# Designing an antibody Fv against a YcfA family protein

The starting design is an antibody Fv that sits against the strands and an adjoining loop of its target, a YcfA family protein from Pseudomonadota. All structures and binding outcomes here are computed predictions, and none comes from an assay.

Target: MYRVYKRYMNSADLIRELKKAGWMEVRSRGSHHIFRHPDHGHSVTVPHPKKGLGKGLVAAIRKQAGLK

Starting design: VH: QVQLQESGPGLVKPSQTLSLTCSFSGFSLSTYLTGVGWIRQPSGKGLEWLAHIYDDDGKSYNPSLKSRLTISKDTSKNQVSLKITSVTAADTAVYFCARLDEDKGRFDSWGQGTLVTVSS VL: DIQMTQSTSSLSASVGDRVTITCRASQSIGKQLNWYQQKPGKAVKLLIYWASRLQSGVPSRFSGSGSGTDYTLTISSLQQEDFATYFCQQTYSKAPTFGQGTKLEIK

Predicted starting complex, target first:
């Protein structure tokens, strides 16, 4: 059964999910927004704004962020 | 292996501009989420962060000193420079440069430091 | 500007002791707290990043803990080579400030 990634193709939706999980934006570098979370010990980067994030990139960001 | 080395004038007269260079090897400022920062320590005192620069040329300055500080990089030479204008005796310190890992928010490799004395 | 306070400037201990050094931030810093060791004539060495993560090559007797505003560095069994000055640093803000340092001296 495929996971439903269609709601995360928009970078704004992915960022909302990250923020709900406790990630906070700390810096942007061009279109790349860098997030940190107290429990993860690393940064996660999201291209934004972007209406069509690739499914592979969405899956990689979710994995880095500890989202299943 | 990562190495950083500071170079500076040793002695600077008050009101002049202090120029420092950090030369490094074992990493590049073309690498994503990488930076170099400057930290100083007056004799017998603590560490004071001054400035840092990232691989994307993003910069941050100590707010109490920002009008006097300029940081720049030369990625092809593996060098980062810091300038401090209008120096006084309060700028006498050992000056360190260090690699900044932006991904993990850490200064994970430091130079040995170079002493700069501001004296007439 | 986030102020980092190490309330103890100097601490005396013996080889084999368990030593705890404290650091307080003026606001919550999301565990983005590092610990550094400085010995005279030596480069500054990173020990702990992200409050509790051990830097590669650092002995396991060093550990870190804390959250919010309150953080600690612990040396579980003090060795001769551990006598040094220890600094905390936050990297939560764009201005990564240091604590004043705690000098660990031989008793």

Numbering is sequential along each chain, and residues without a heavy-chain or light-chain label belong to the target. Heavy-chain Asp55, Asp56 and Glu102 form an acidic cluster facing the target's Arg27 and Arg29, while heavy-chain Asp103 hydrogen-bonds to Ser43. The light chain covers Arg36 and the loop from Pro38 to Gly41.

1. Heavy-chain Gly58Asp and light-chain Lys94Leu replace residues that graze Arg27 and Val26, respectively. Would this variant be expected to bind less well than the starting design? Yes, weaker binding is predicted. The variant cannot be placed reliably on the target, so contacts offer no explanation.

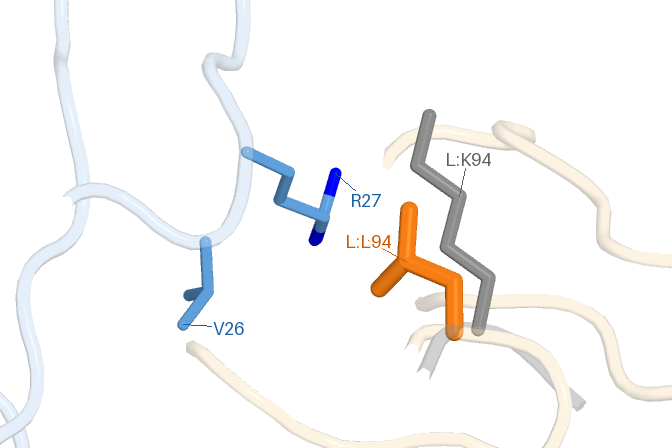
Light-chain Lys94Leu beside target Val26 and Arg27, with the old side chain gray, the new one orange and target residues blue. These views use one predicted model apiece and draw its polar contacts as dashes; only those that persist from model to model count as bonds in the text.

2. Heavy-chain Tyr32His alters a residue that rests on Arg29 and hydrogen-bonds to Thr45. Light-chain Arg53Leu alters one that touches Gly41 and bonds to the backbone of Asp39 and His40. Would you expect these changes to loosen the binder's hold? Yes, the predicted hold loosens. The pose is uncertain, though leucine's side chain cannot replace arginine's hydrogen bonds.

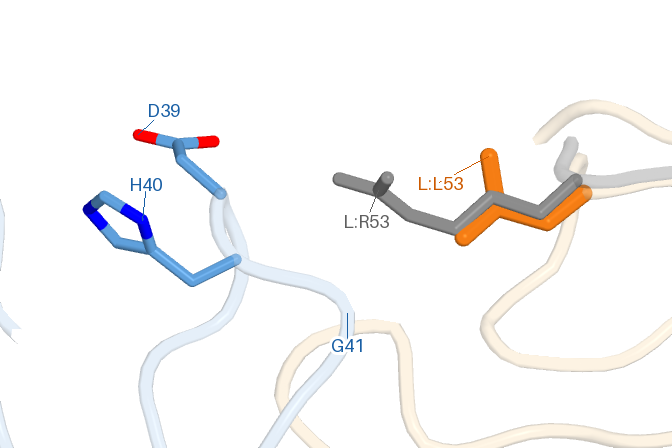
Light-chain Arg53Leu beside target Asp39, His40 and Gly41.

3. Heavy-chain Asp56Asn neutralizes a salt-bridge partner of Arg27 and Arg29, and light-chain Arg53Phe puts a ring at the contact with Asp39 through Gly41. Does this variant enhance computed binding? No, it reduces predicted binding. No dependable pose emerges, but losing a negative charge beside the arginines is a plausible cost.

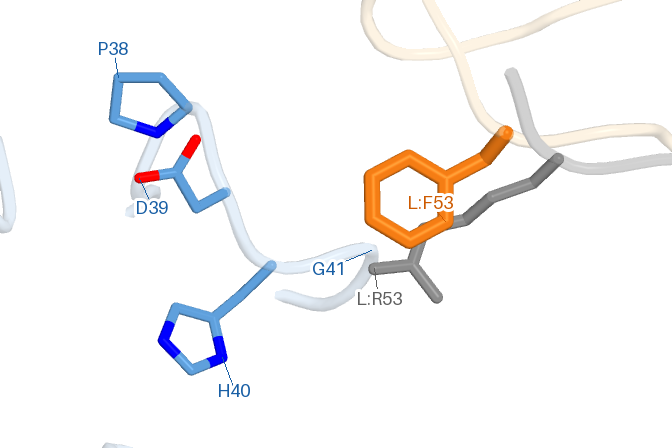
Light-chain Arg53Phe with the target loop from Pro38 to Gly41.

4. Heavy-chain Glu102Asp shortens a residue that pairs with Arg27 and Arg29 and bonds through its backbone to Arg36. Light-chain Gly30Val adds bulk where glycine brushes Pro38. Is this variant expected to bind worse? Yes, it is predicted to. Its placement is unclear, though the shorter acid may struggle to reach both arginines.

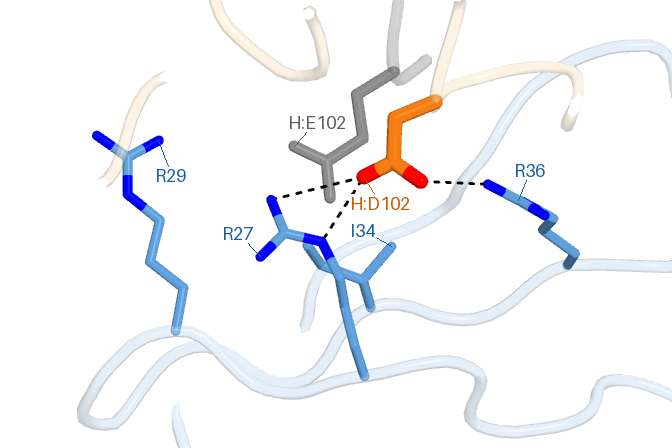
Heavy-chain Glu102Asp among target Arg27, Arg29, Ile34 and Arg36.

5. Heavy-chain Ser60Phe replaces a residue with no lasting target contact, and heavy-chain Gly105Ala replaces one that skims Arg36. Is the binder predicted to attach better than before? Yes, it is modelled to attach better, and both changes carry forward. The phenylalanine lies against Arg27, the alanine still only skims Arg36, and light-chain Trp50 gains contact with His42. Hydrogen bonds from heavy-chain Tyr32 to Thr45 and light-chain Thr91 to Arg36 disappear. Aromatic rings suit arginine's flat, charged end, which may outweigh those losses, although neither change is tested alone.

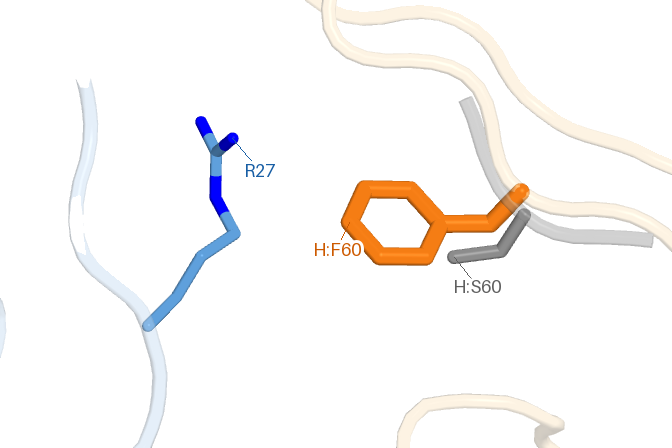
Heavy-chain Ser60Phe beside target Arg27.

6. Light-chain Ser52Asn alters a residue without a stable target partner, while light-chain Arg53Phe alters one that now simply rests on Gly41. Would one anticipate lower computed affinity than for the best design so far? Yes, weaker binding is predicted. The asparagine finds no steady partner and the phenylalanine still meets Gly41, leaving the decline unexplained.

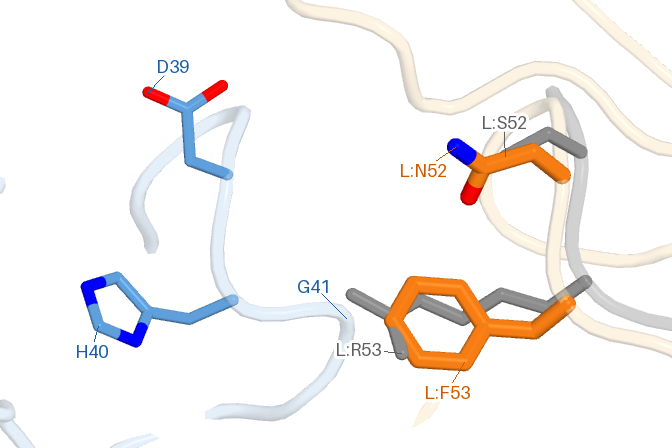
Light-chain Arg53Phe and Ser52Asn with target Asp39, His40 and Gly41.

7. Heavy-chain Asp103Val replaces a residue bonded to Ser43 through both backbone and side chain, and light-chain Arg53Lys alters the Gly41 contact. Would you expect the hold to loosen? Yes, the computed hold loosens greatly. There is no trustworthy pose, but valine lacks the side-chain hydrogen bond and its branching might disturb the backbone pairing.

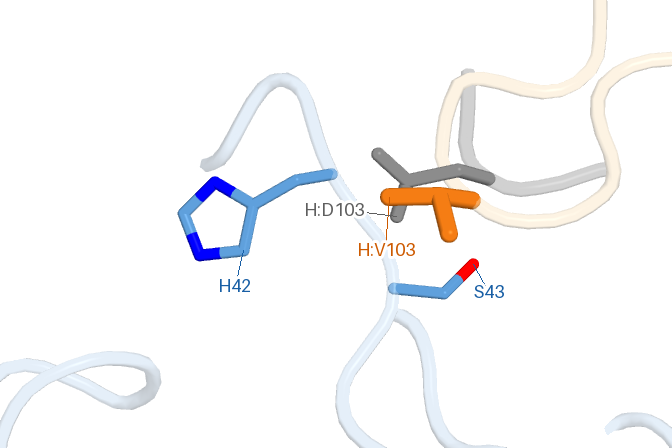
Heavy-chain Asp103Val beside target His42 and Ser43.

8. Heavy-chain Phe60Tyr adds a hydroxyl to the ring on Arg27. Light-chain Lys31Ile replaces a residue that lies along Pro38 and forms a salt bridge with Asp39. Does this variant enhance modelled binding? No, predicted binding falls sharply. Its position is unresolved, though isoleucine's inability to pair with Asp39 is a reasonable suspect.

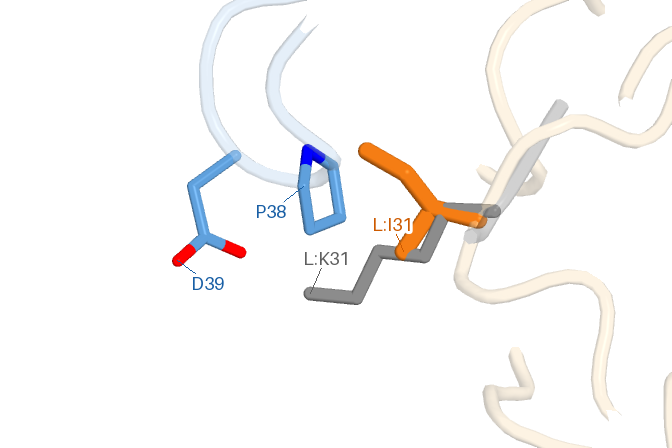
Light-chain Lys31Ile near target Pro38 and Asp39, with the variant laid onto the earlier design's pose.

9. Heavy-chain Asp55Thr removes an acid paired with Arg29, and heavy-chain Asp103Ala removes one bonded to Ser43. Is this variant expected to bind worse? Yes, far worse by prediction. The threonine makes no lasting contact, and the alanine keeps only the backbone bonds. Heavy-chain Tyr32 and Leu33 lose their packing on Arg29, and heavy-chain Glu102 loses its salt bridge there. New backbone bonds, from heavy-chain Asp56 to Arg29 and light-chain Thr91 to Arg36, apparently cannot compensate.

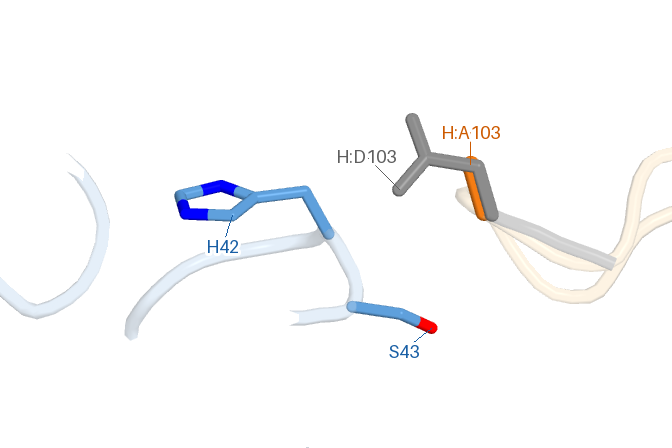
Heavy-chain Asp103Ala beside target His42 and Ser43.

10. Light-chain Arg53Phe changes the residue resting on Gly41, and light-chain Lys94Leu changes the one grazing Val26. Could you say whether the modelled binder attaches better than before? Yes, better attachment is predicted, and both changes are kept. The phenylalanine stays on Gly41, the leucine reaches Arg27, and heavy-chain Glu102 gains contact with Ile34. Trading a positive charge for nonpolar packing beside Arg27 plausibly helps. Both changes appear earlier in variants predicted to be weaker, so the accompanying residues seem to matter.

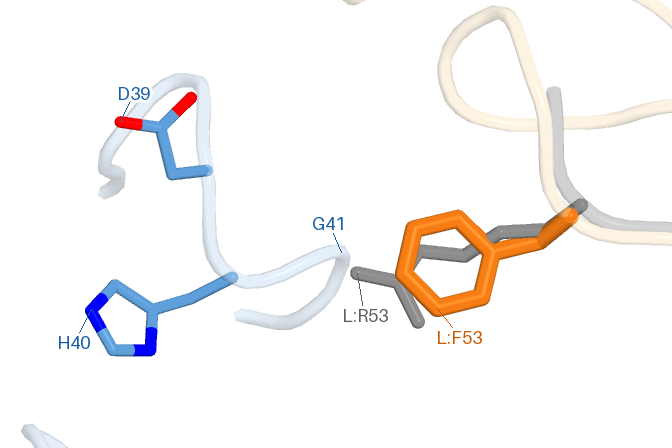
Light-chain Arg53Phe beside target Asp39, His40 and Gly41.

11. Heavy-chain Leu33Val shortens a side chain lying against Arg29, and light-chain Gly30Ile enlarges the residue brushing Pro38. Would this variant be expected to bind less well than the best design so far? Yes, much weaker binding is predicted. Without a reliable pose, lost packing cannot be told apart from crowding by the isoleucine.

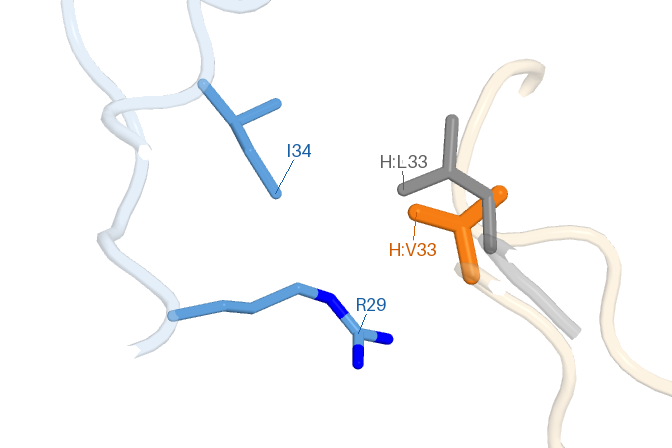
Heavy-chain Leu33Val with target Arg29 and Ile34.

12. Heavy-chain Tyr32Asn removes the ring on Arg29, and heavy-chain Asp103Gly removes the side chain bonded to Ser43. Would you expect a looser hold? Yes, the modelled hold loosens. The asparagine hydrogen-bonds to Arg29 and the glycine keeps the backbone bonds to Ser43, but heavy-chain Phe60 loses its packing on Arg27. The new bond probably repays too little of what is lost.

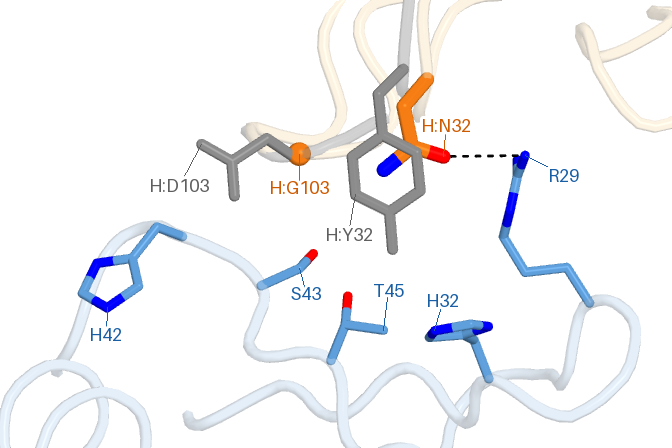
Heavy-chain Asp103Gly and Tyr32Asn with target Arg29, His32, His42, Ser43 and Thr45.

13. Light-chain Phe53Thr and Leu94Val shrink the residues touching Gly41 and Arg27, respectively. Does this variant enhance computed binding? No, it greatly reduces predicted binding. The threonine has no steady contact and the valine merely grazes Val26, while light-chain Trp50 trades contact with His42 for His40. The smaller side chains seem too short to reach their former partners.

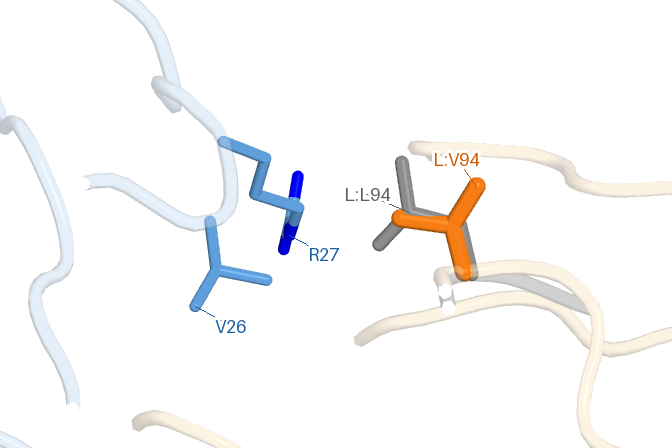
Light-chain Leu94Val beside target Val26 and Arg27.

14. Heavy-chain Asp56Trp replaces an acid bridging Arg27 and Arg29, and light-chain Lys31Phe replaces the partner of Pro38 and Asp39. Is this variant expected to bind worse? Yes, it is computed to bind far worse. No convincing pose is found, but neither bulky ring can form the salt bridges it displaces, a likely cost.

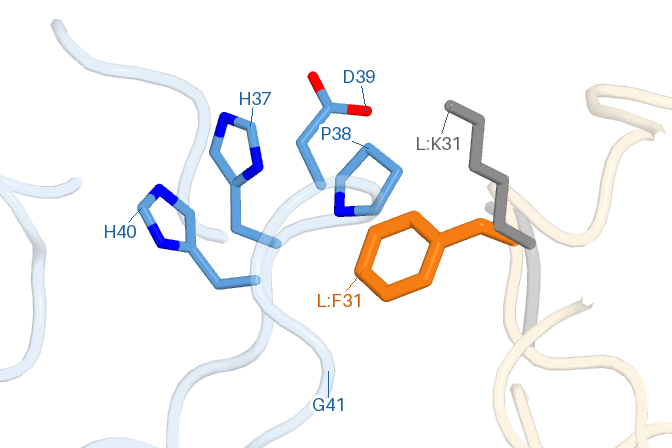
Light-chain Lys31Phe near target His37 through Gly41, with the variant laid onto the earlier design's pose.

15. Light-chain Gly30Lys lengthens the residue brushing Pro38, and light-chain Gln32Phe replaces one that touches and hydrogen-bonds to Arg36. Does the modelled binder attach better than before? Yes, it is predicted to attach better, and both changes carry forward. The lysine lies against Met24, and the phenylalanine nestles among Met24, Arg36, His37 and Pro38. Heavy-chain Asp103 gains contact with His42, heavy-chain Lys104 bonds to the Gly41 backbone, and light-chain Trp50 swaps its hydrogen bond to Pro38 for packing. Covering this partly nonpolar patch likely outweighs the lost bonds, with credit belonging to the pair.

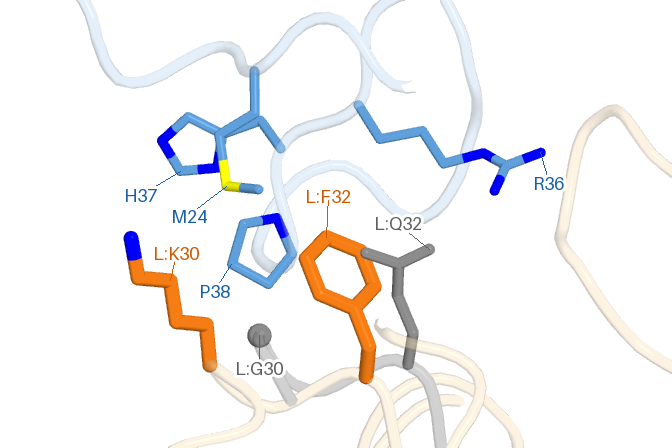
Light-chain Gln32Phe and Gly30Lys with target Met24, Arg36, His37 and Pro38.

16. Heavy-chain Tyr32Asn and Asp55Tyr replace a ring and an acid that both engage Arg29. Would one anticipate lower computed affinity than for the best design so far? Yes, weaker binding is predicted. The asparagine has no stable partner, and the new tyrosine only skims Arg27. Heavy-chain Leu33 loses its packing on Arg29 and heavy-chain Glu102 its salt bridge there, although heavy-chain Asp56 adds a backbone bond. The site around Arg29 appears to come partly undone.

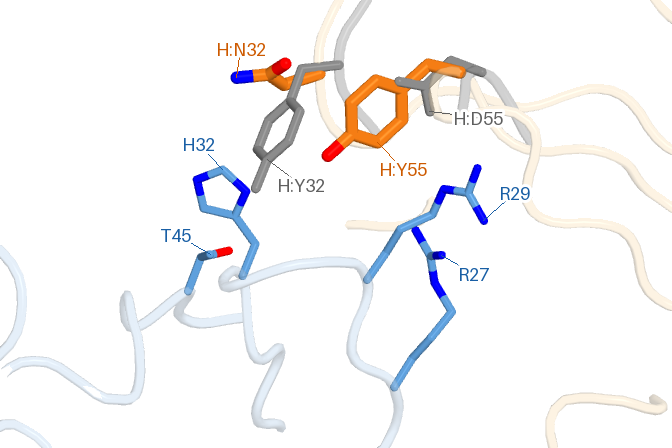
Heavy-chain Tyr32Asn and Asp55Tyr with target Arg27, Arg29, His32 and Thr45.

17. Heavy-chain Asp56Glu lengthens an acid bridging Arg27 and Arg29, and light-chain Tyr49Thr shrinks a framework residue in faint contact with Gly41. Would you expect the hold to loosen? Yes, the predicted hold loosens greatly. The pose is too uncertain to show why; the longer acid may fit poorly, or the tyrosine may support nearby loops.

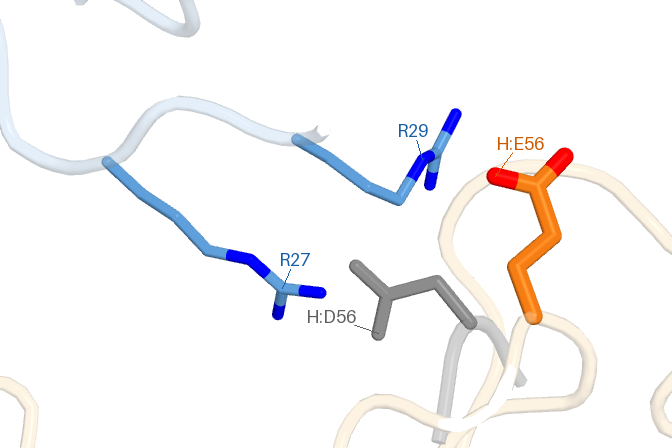
Heavy-chain Asp56Glu beside target Arg27 and Arg29.

18. Heavy-chain Tyr32Asn removes the ring on Arg29, and heavy-chain Asp103Ala trims the residue engaging His42 and Ser43. Is this variant expected to bind worse? Yes, worse binding is predicted. The asparagine hydrogen-bonds to Arg29, but the alanine retains only the backbone bonds to Ser43, and heavy-chain Lys104 loses its bond to Gly41. Reduced packing and lost hydrogen bonds to the loop probably contribute.

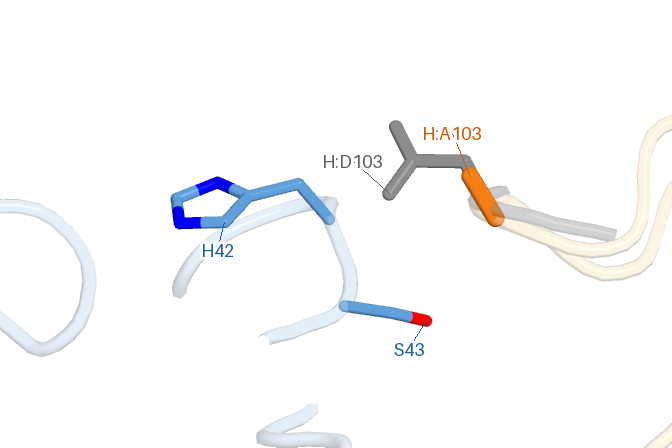
Heavy-chain Asp103Ala with target His42 and Ser43.

The best design overall is variant 15, which has a confidently modelled interface and is predicted to bind far better than the start. It carries heavy-chain Ser60Phe and Gly105Ala, with light-chain Gly30Lys, Gln32Phe, Arg53Phe and Lys94Leu.

Final design: VH: QVQLQESGPGLVKPSQTLSLTCSFSGFSLSTYLTGVGWIRQPSGKGLEWLAHIYDDDGKFYNPSLKSRLTISKDTSKNQVSLKITSVTAADTAVYFCARLDEDKARFDSWGQGTLVTVSS VL: DIQMTQSTSSLSASVGDRVTITCRASQSIKKFLNWYQQKPGKAVKLLIYWASFLQSGVPSRFSGSGSGTDYTLTISSLQQEDFATYFCQQTYSLAPTFGQGTKLEIK

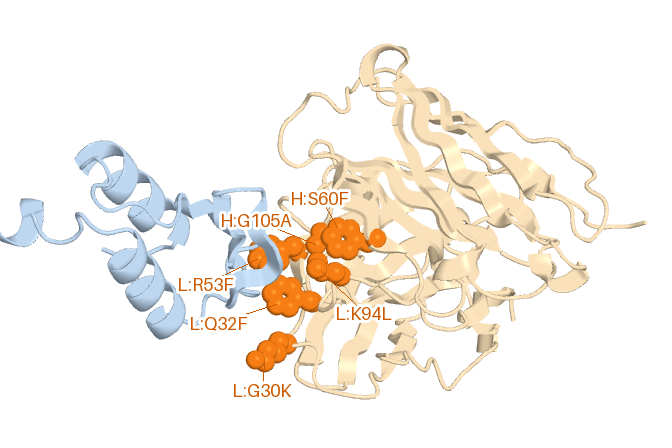
The whole final complex, with the target pale blue, the binder pale orange and side chains that differ from the start as orange spheres.

Because the changes come in pairs, preferences at single positions are inferences. Around the target's Arg27 and Arg29, the predictions favor acids of the original lengths at heavy-chain Asp55, Asp56 and Glu102, flanked by aromatic or nonpolar packing from heavy-chain Tyr32, Leu33, Tyr54 and Phe60 and light-chain Leu94. Along the target loop, they favor heavy-chain Asp103 for hydrogen bonding to Ser43 and light-chain Lys31 for pairing with Asp39. They also favor rings at light-chain Phe32, Trp50 and Phe53 to cover Arg36 through His42, with the long light-chain Lys30 reaching Met24. The predictions argue against removing or resizing the charged partners, shrinking the packing side chains, or relying on backbone bonds alone at Ser43.